# A nanobody interface with TrbC from Glaesserella parasuis

## The starting design

The starting design is a 113-residue nanobody that lies against a helix and the neighbouring loops of TrbC, a pilin assembly protein of the type-F conjugative transfer system in Glaesserella parasuis. All structures and binding effects described here are model predictions, and experiments might show otherwise.

Target sequence: MSSSVYAKEFKATEPLNLSENEMAYFVSFSIPEQQIVTLIKAAERRNIPIYLNGLVKNDMGATAKAILYLAQKYDIKGVLVDPVRFQHYGINAVPALVKKCGDKFDLVVGNVDIDYALELIRTEGDCK

Starting nanobody sequence: QVQLVESGGGLVQPGRSLRLSCAASGYTFSGNIVAWYRQAPGKQRELVASIDSDGSTDYADSVKGRFTISRDNGKNTVYLQMNSLKPEDTAVYYCNVNFGRYWGQGTQVTVSS

Residues are numbered sequentially along each chain, without an antibody numbering scheme. The nanobody's Ile33, Ser50 and Asp52 gather around target Met60, while its framework residues Tyr37, Gln44, Arg45 and Leu47 cover the helix at Ala64, Leu68 and Gln72. In CDR3, Phe99 sits between that helix and the adjoining loops, and Asn98 and Phe99 hydrogen-bond to the target backbone at Val81 and Val79. Each new design is made from, and compared with, the best one so far, called the working design.

## The Met60 patch and its surroundings

Ser50Pro, in CDR2, is predicted to strengthen binding. Proline keeps serine's contact with target Met60, while the binder's Leu47 gains target Gly61 and its Tyr37 loses target Ala64. A compact nonpolar ring plausibly suits the methionine better than a hydroxyl does, and it may also stiffen the backbone. This becomes the working design.

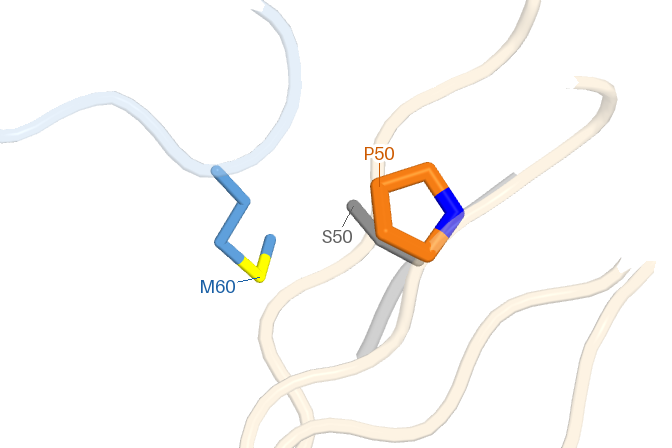
Ser50Pro beside target Met60, with the old side chain in gray, the new one in orange and target residues in blue. The close-ups each come from a single predicted structure, whose polar contacts are dashed; the description keeps to bonds found in a majority of the models.

The pair Ile33Tyr and Phe99Gln is disfavored by the calculation. The nanobody adopts a different pose, in which CDR1 position 33 exchanges target Leu55 for Gly61 and Ala64 while keeping Met60. Phe99 lay against target Leu55, Thr63, Ala64, Ile67 and Val81, whereas glutamine reaches only Met60 and Val81 and lacks the backbone bond to Val79. A polar amide seems poorly suited to this largely hydrophobic site, although the tyrosine may share responsibility.

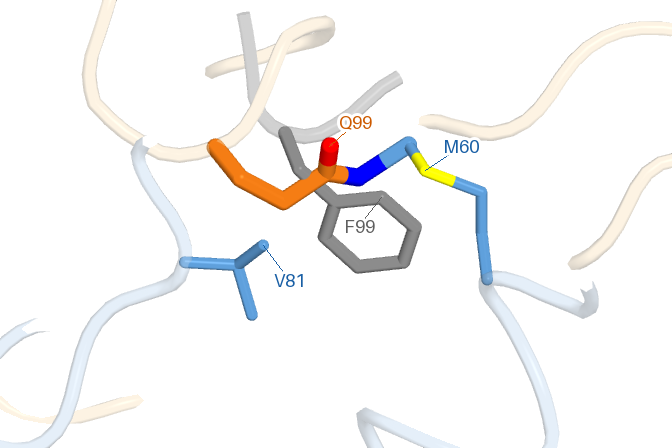
Phe99Gln with target Met60 and Val81, the old binder laid onto the new pose.

Thr28Ala leaves predicted binding essentially unchanged. Neither residue at this CDR1 position makes a steady contact with TrbC, so removing the hydroxyl takes nothing evident from the interface. Thr28 is retained.

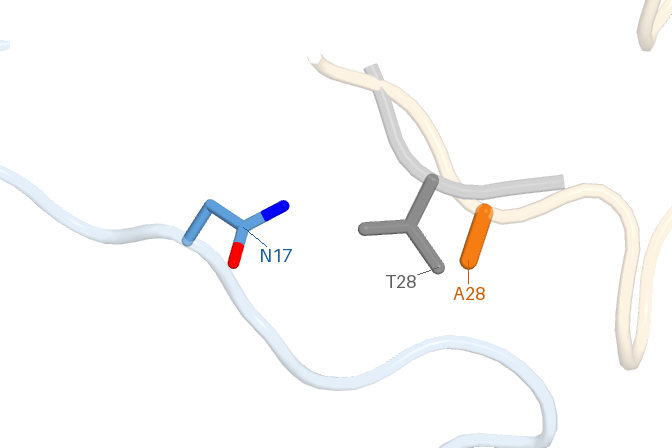
Thr28Ala shown with target Asn17.

With Asp52Thr and Asp54Glu together in CDR2, the nanobody is less likely to bind, by the model. Threonine still touches target Met60, and position 54 has no lasting contact in either form. The binder's Leu47 loses target Gly61 as its Tyr37 regains target Ala64. Removing the charge at 52 could matter, but these small rearrangements do not explain the result or separate the substitutions.

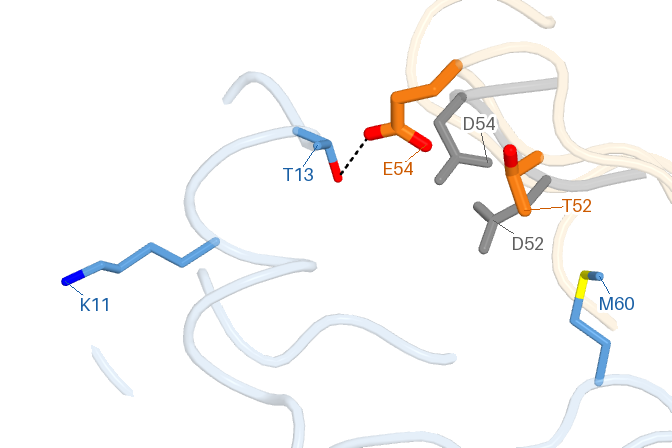
Asp52Thr and Asp54Glu with target Lys11, Thr13 and Met60.

Combining Ile51Tyr in CDR2 with Gly100Arg in CDR3 gives a design that is far inferior by the score. Before the change, Ile51 only grazes target Met60, and Gly100 lies lightly along the target loop from Lys77 to Leu80. Afterwards the model cannot place the nanobody reliably, so no new contacts can be read. Both substitutions add bulk, and either could disturb the fit.

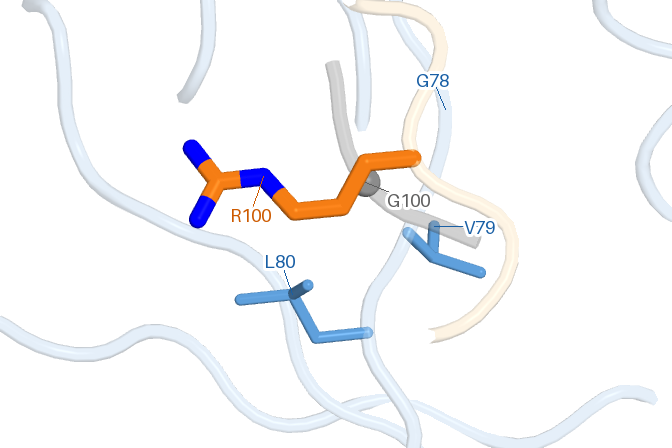
Gly100Arg with target Gly78, Val79 and Leu80.

## The Phe99 site and the flanking CDRs

A design carrying Asn32His and Phe99Tyr performs about as well in silico as the working design. Position 32, in CDR1, forms no stable contact before or after. Tyrosine preserves the phenylalanine's contacts, including the backbone bond to target Val79, and adds a hydrogen bond to the backbone of target Met60. The site appears to accept either aromatic ring, but the extra bond brings no evident gain in this pair, and neither substitution is kept.

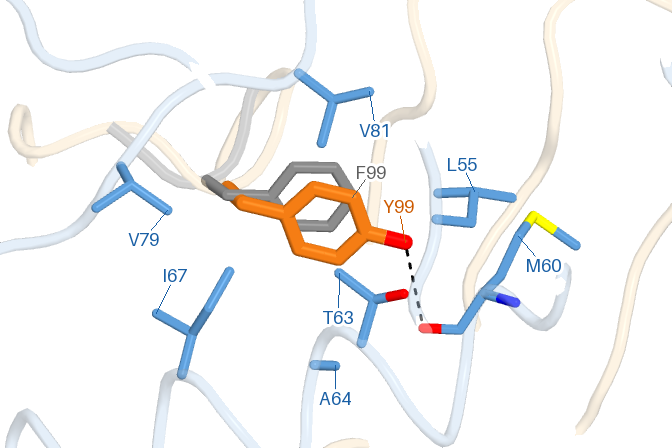
Phe99Tyr among target Leu55, Met60, Thr63, Ala64, Ile67, Val79 and Val81.

Asp52Glu, made alone, is predicted to weaken binding. Glutamate retains the charge and the contact with target Met60. The binder's Asn32 gains a hydrogen bond to the backbone of target Thr13 and its Ile33 reaches target Phe10, while its Leu47 loses target Gly61. The contacts offer no clear cause, but since both designs that replace Asp52 fare worse, aspartate's particular size and shape may suit this position.

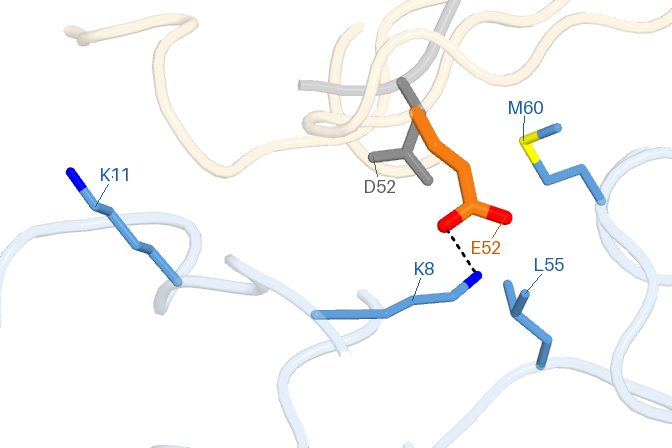
Asp52Glu with target Lys8, Lys11, Leu55 and Met60.

The calculation is indifferent to Ser53Leu. Neither serine nor leucine at this CDR2 position engages the target consistently. The added hydrophobic surface apparently finds no partner to bury it, and serine stays.

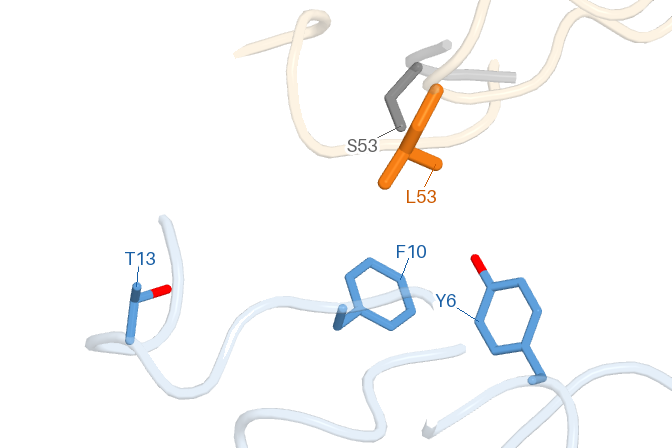
Ser53Leu with target Tyr6, Phe10 and Thr13.

Asn32Ser together with Ile51Thr also has no clear effect on predicted binding. Ser32 just brushes target Thr13, where asparagine had no steady contact, and Thr51 remains as marginal to target Met60 as isoleucine was. Both positions seem peripheral enough to accept small polar residues, and the working design is unchanged.

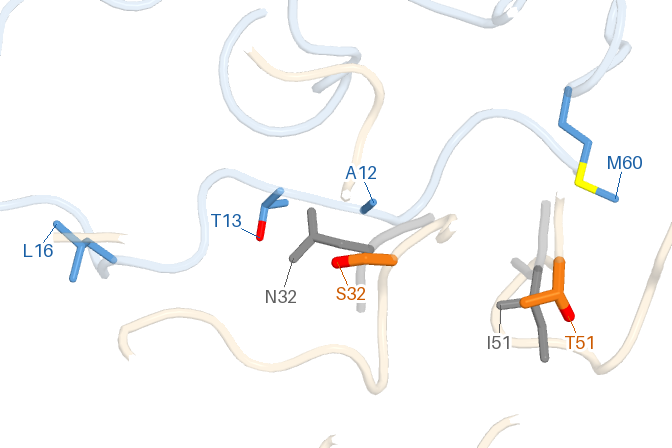
Asn32Ser and Ile51Thr with target Ala12, Thr13, Leu16 and Met60.

## CDR3 along the Val79–Val81 segment, and nearby positions

Phe99Met underperforms in silico. Methionine keeps target Thr63, Ala64 and Ile67 and picks up Met60, but gives up Leu55 and Val81. The backbone bond to target Val79 passes to the binder's Gly100, and its Ile33 also loses Leu55. A flexible hydrophobic chain evidently reaches the helix, yet seems unable to span the site as a flat ring does.

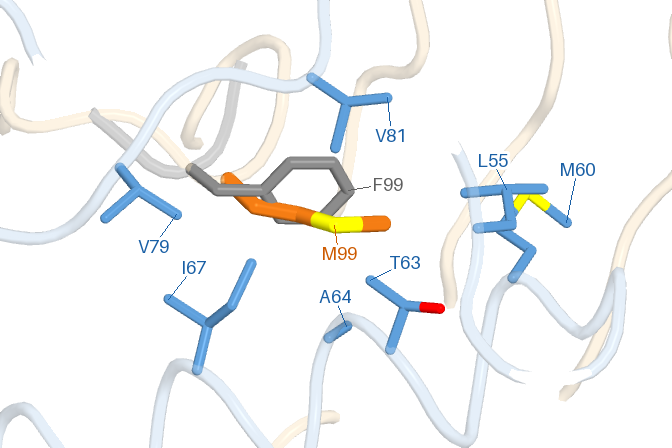
Phe99Met among target Leu55, Met60, Thr63, Ala64, Ile67, Val79 and Val81.

Asn98Val is strongly disfavored by the calculation. Asparagine rests against target Leu80 and Val81 and hydrogen-bonds to the Val81 backbone, whereas valine touches Ala64 on the helix instead. The binder's Phe99 exchanges target Leu55 for Leu80, its Arg45 leaves target Leu68, and its Trp103 loses a hydrogen bond to the backbone of target Lys77. These wider changes suggest that the asparagine helps hold CDR3 in register, using a polar group that valine lacks.

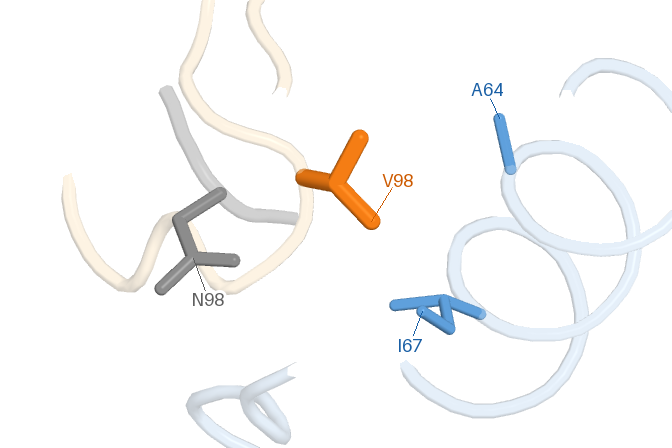
Asn98Val with target Ala64 and Ile67, the old binder laid onto the new pose.

Ile51Ala is about level with the working design by the score. Alanine, like isoleucine, makes only glancing contact with target Met60, so the larger side chain appears to contribute little to the interface. The substitution is not adopted.

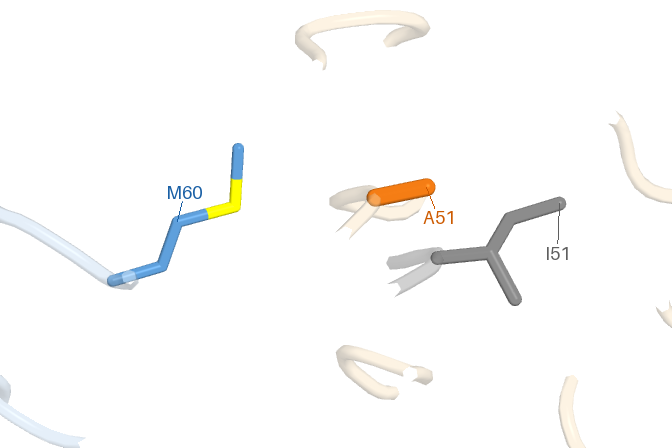
Ile51Ala beside target Met60.

Asn98Leu makes the nanobody much less likely to bind, by the model. Leucine touches target Ala64, Ile67 and Val81, but loses Leu80 and the hydrogen bond to Val81. The pose shifts: the binder's Phe99 gains target Ala71 and Lys77, while its Ile33, Arg45 and Leu47 lose target Leu55, Leu68 and Gly61, respectively. Leucine is close to asparagine in size, so this result, taken with the valine design, points to the amide's hydrogen bonding as the important feature.

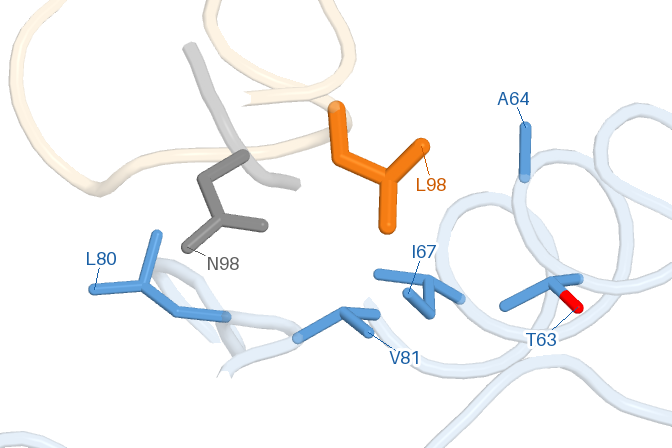
Asn98Leu with target Thr63, Ala64, Ile67, Leu80 and Val81.

Thr28Asn is neither favored nor disfavored by the calculation. Like threonine and alanine, asparagine here has no persistent partner on the target. The binder's Tyr37 regains target Ala64 without apparent benefit, and Thr28 again stays.

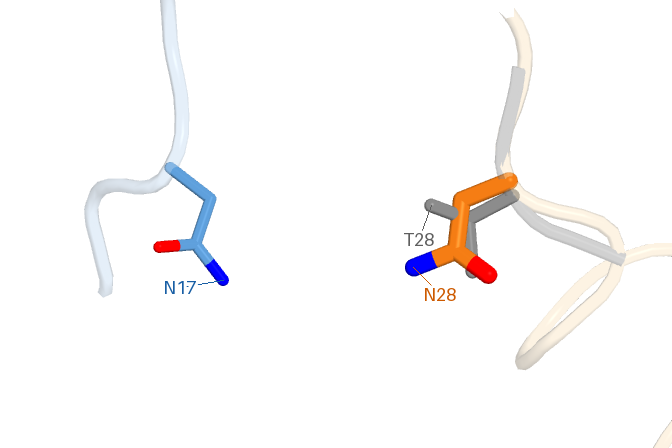
Thr28Asn shown with target Asn17.

Phe99Leu is predicted to weaken binding. Leucine holds target Thr63, Ala64, Ile67 and Val81, but loses Leu55 and the backbone bond to Val79. The binder's Asn98 gains a backbone-to-backbone bond with target Val81, while its Trp103 loses the bond to target Lys77. Glutamine, methionine and leucine at position 99 all miss Leu55, which both aromatic residues reach, suggesting that the ring's extent matters as well as its hydrophobicity.

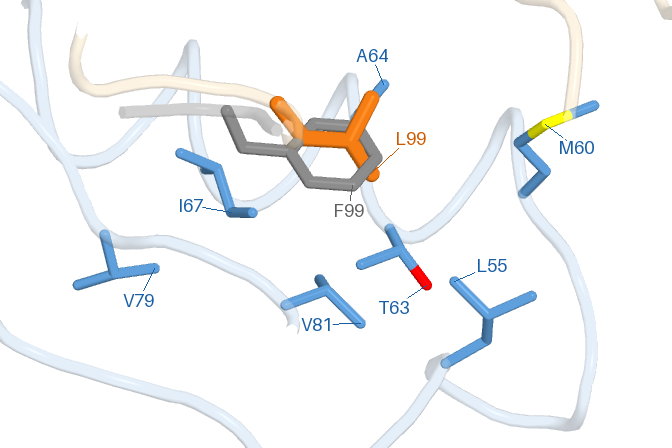
Phe99Leu among target Leu55, Met60, Thr63, Ala64, Ile67, Val79 and Val81.

## The helix face and its margins

The CDR3 pair Gly100Ala and Arg101Leu outperforms the working design in silico. Alanine, like glycine, only skims the target loop around Val79. Arg101 lay against target Asn47 and Lys77, whereas leucine meets Ile67 and Leu68 on the helix and forms a backbone-to-backbone bond with Lys77. The binder's Trp103 trades its own bond to Lys77 for contact with Leu68, which Arg45 relinquishes, and its Tyr27 reaches target Asn17.

Covering the helix's hydrophobic side chains, and removing a positive charge from beside a lysine, are plausible reasons for the gain, although neither substitution is tested alone. Both are carried into the new working design.

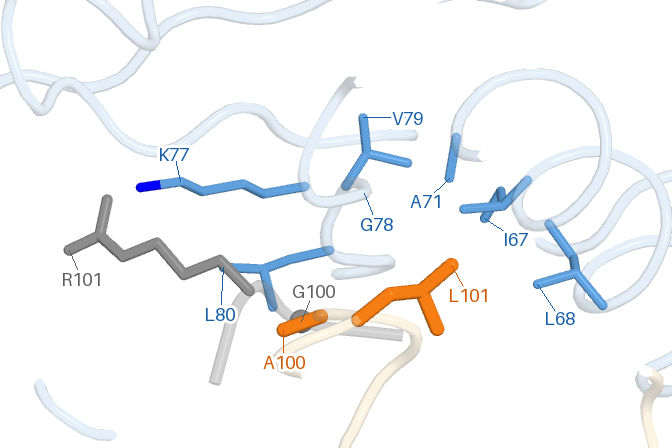
Arg101Leu and Gly100Ala with target Ile67, Leu68, Ala71 and Lys77 through Leu80, the old binder laid onto the new pose.

Pro50Met is predicted to weaken binding greatly. Methionine keeps target Met60 and extends to Ala64, but the binder's Asn98 loses both target Leu80 and its hydrogen bond to Val81, and its Tyr27 leaves target Asn17. The longer side chain may wedge against the helix and displace CDR3. Proline's advantage therefore probably depends on compactness or rigidity, beyond being nonpolar, and it is retained.

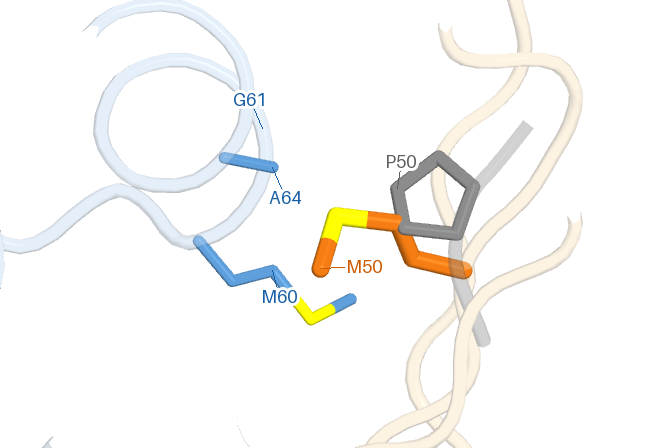
Pro50Met with target Met60, Gly61 and Ala64.

Tyr102His makes no appreciable difference in silico. Although it adjoins Leu101 in CDR3, position 102 has no regular contact with the target as either residue, and tyrosine is kept.

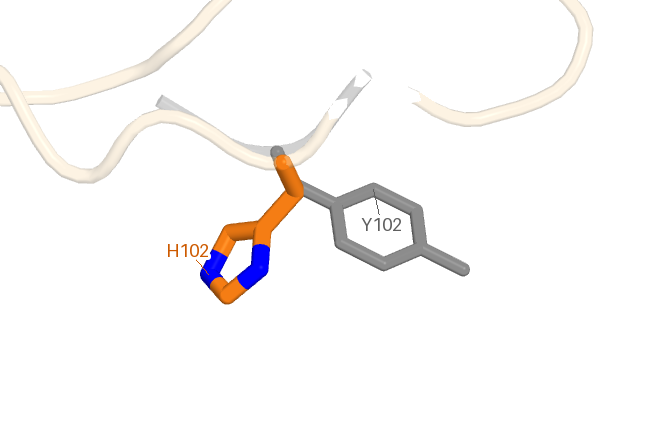
Tyr102His, with no target residue close enough to be drawn.

## The resulting complex

The best design overall carries Ser50Pro, Gly100Ala and Arg101Leu. It is far superior to the starting design by the score, although its predicted interface is only moderately confident.

Final nanobody sequence: QVQLVESGGGLVQPGRSLRLSCAASGYTFSGNIVAWYRQAPGKQRELVAPIDSDGSTDYADSVKGRFTISRDNGKNTVYLQMNSLKPEDTAVYYCNVNFALYWGQGTQVTVSS

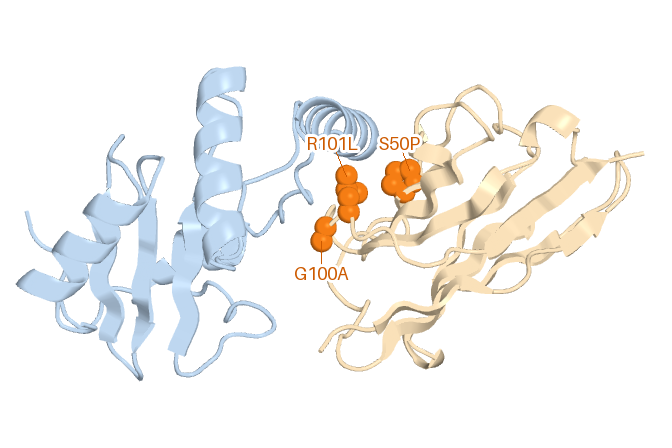
The whole final complex, with the target in pale blue, the binder in pale orange and side chains that differ from the start as orange spheres.

The predictions favor a binder that covers TrbC's hydrophobic helix face while hydrogen-bonding to the backbone from Lys77 to Val81. CDR3 carries much of this arrangement. It calls for asparagine at 98 to bond to target Val81, and an aromatic ring at 99 to span target Leu55, Ile67 and Val81. Alanine at 100 with leucine at 101 is favored as a pair, with the leucine and framework Trp103 meeting target Leu68. Around target Met60, the preferred residues are a compact proline at 50 and aspartate at 52.

The calculations argue against aliphatic replacements for Asn98, the nonaromatic residues tried at 99, methionine at 50, glutamate at 52, and enlarging positions 51 and 100 together. The substitutions tried at binder positions 28, 32, 53 and 102, and smaller residues at 51, offer little predicted change in either direction.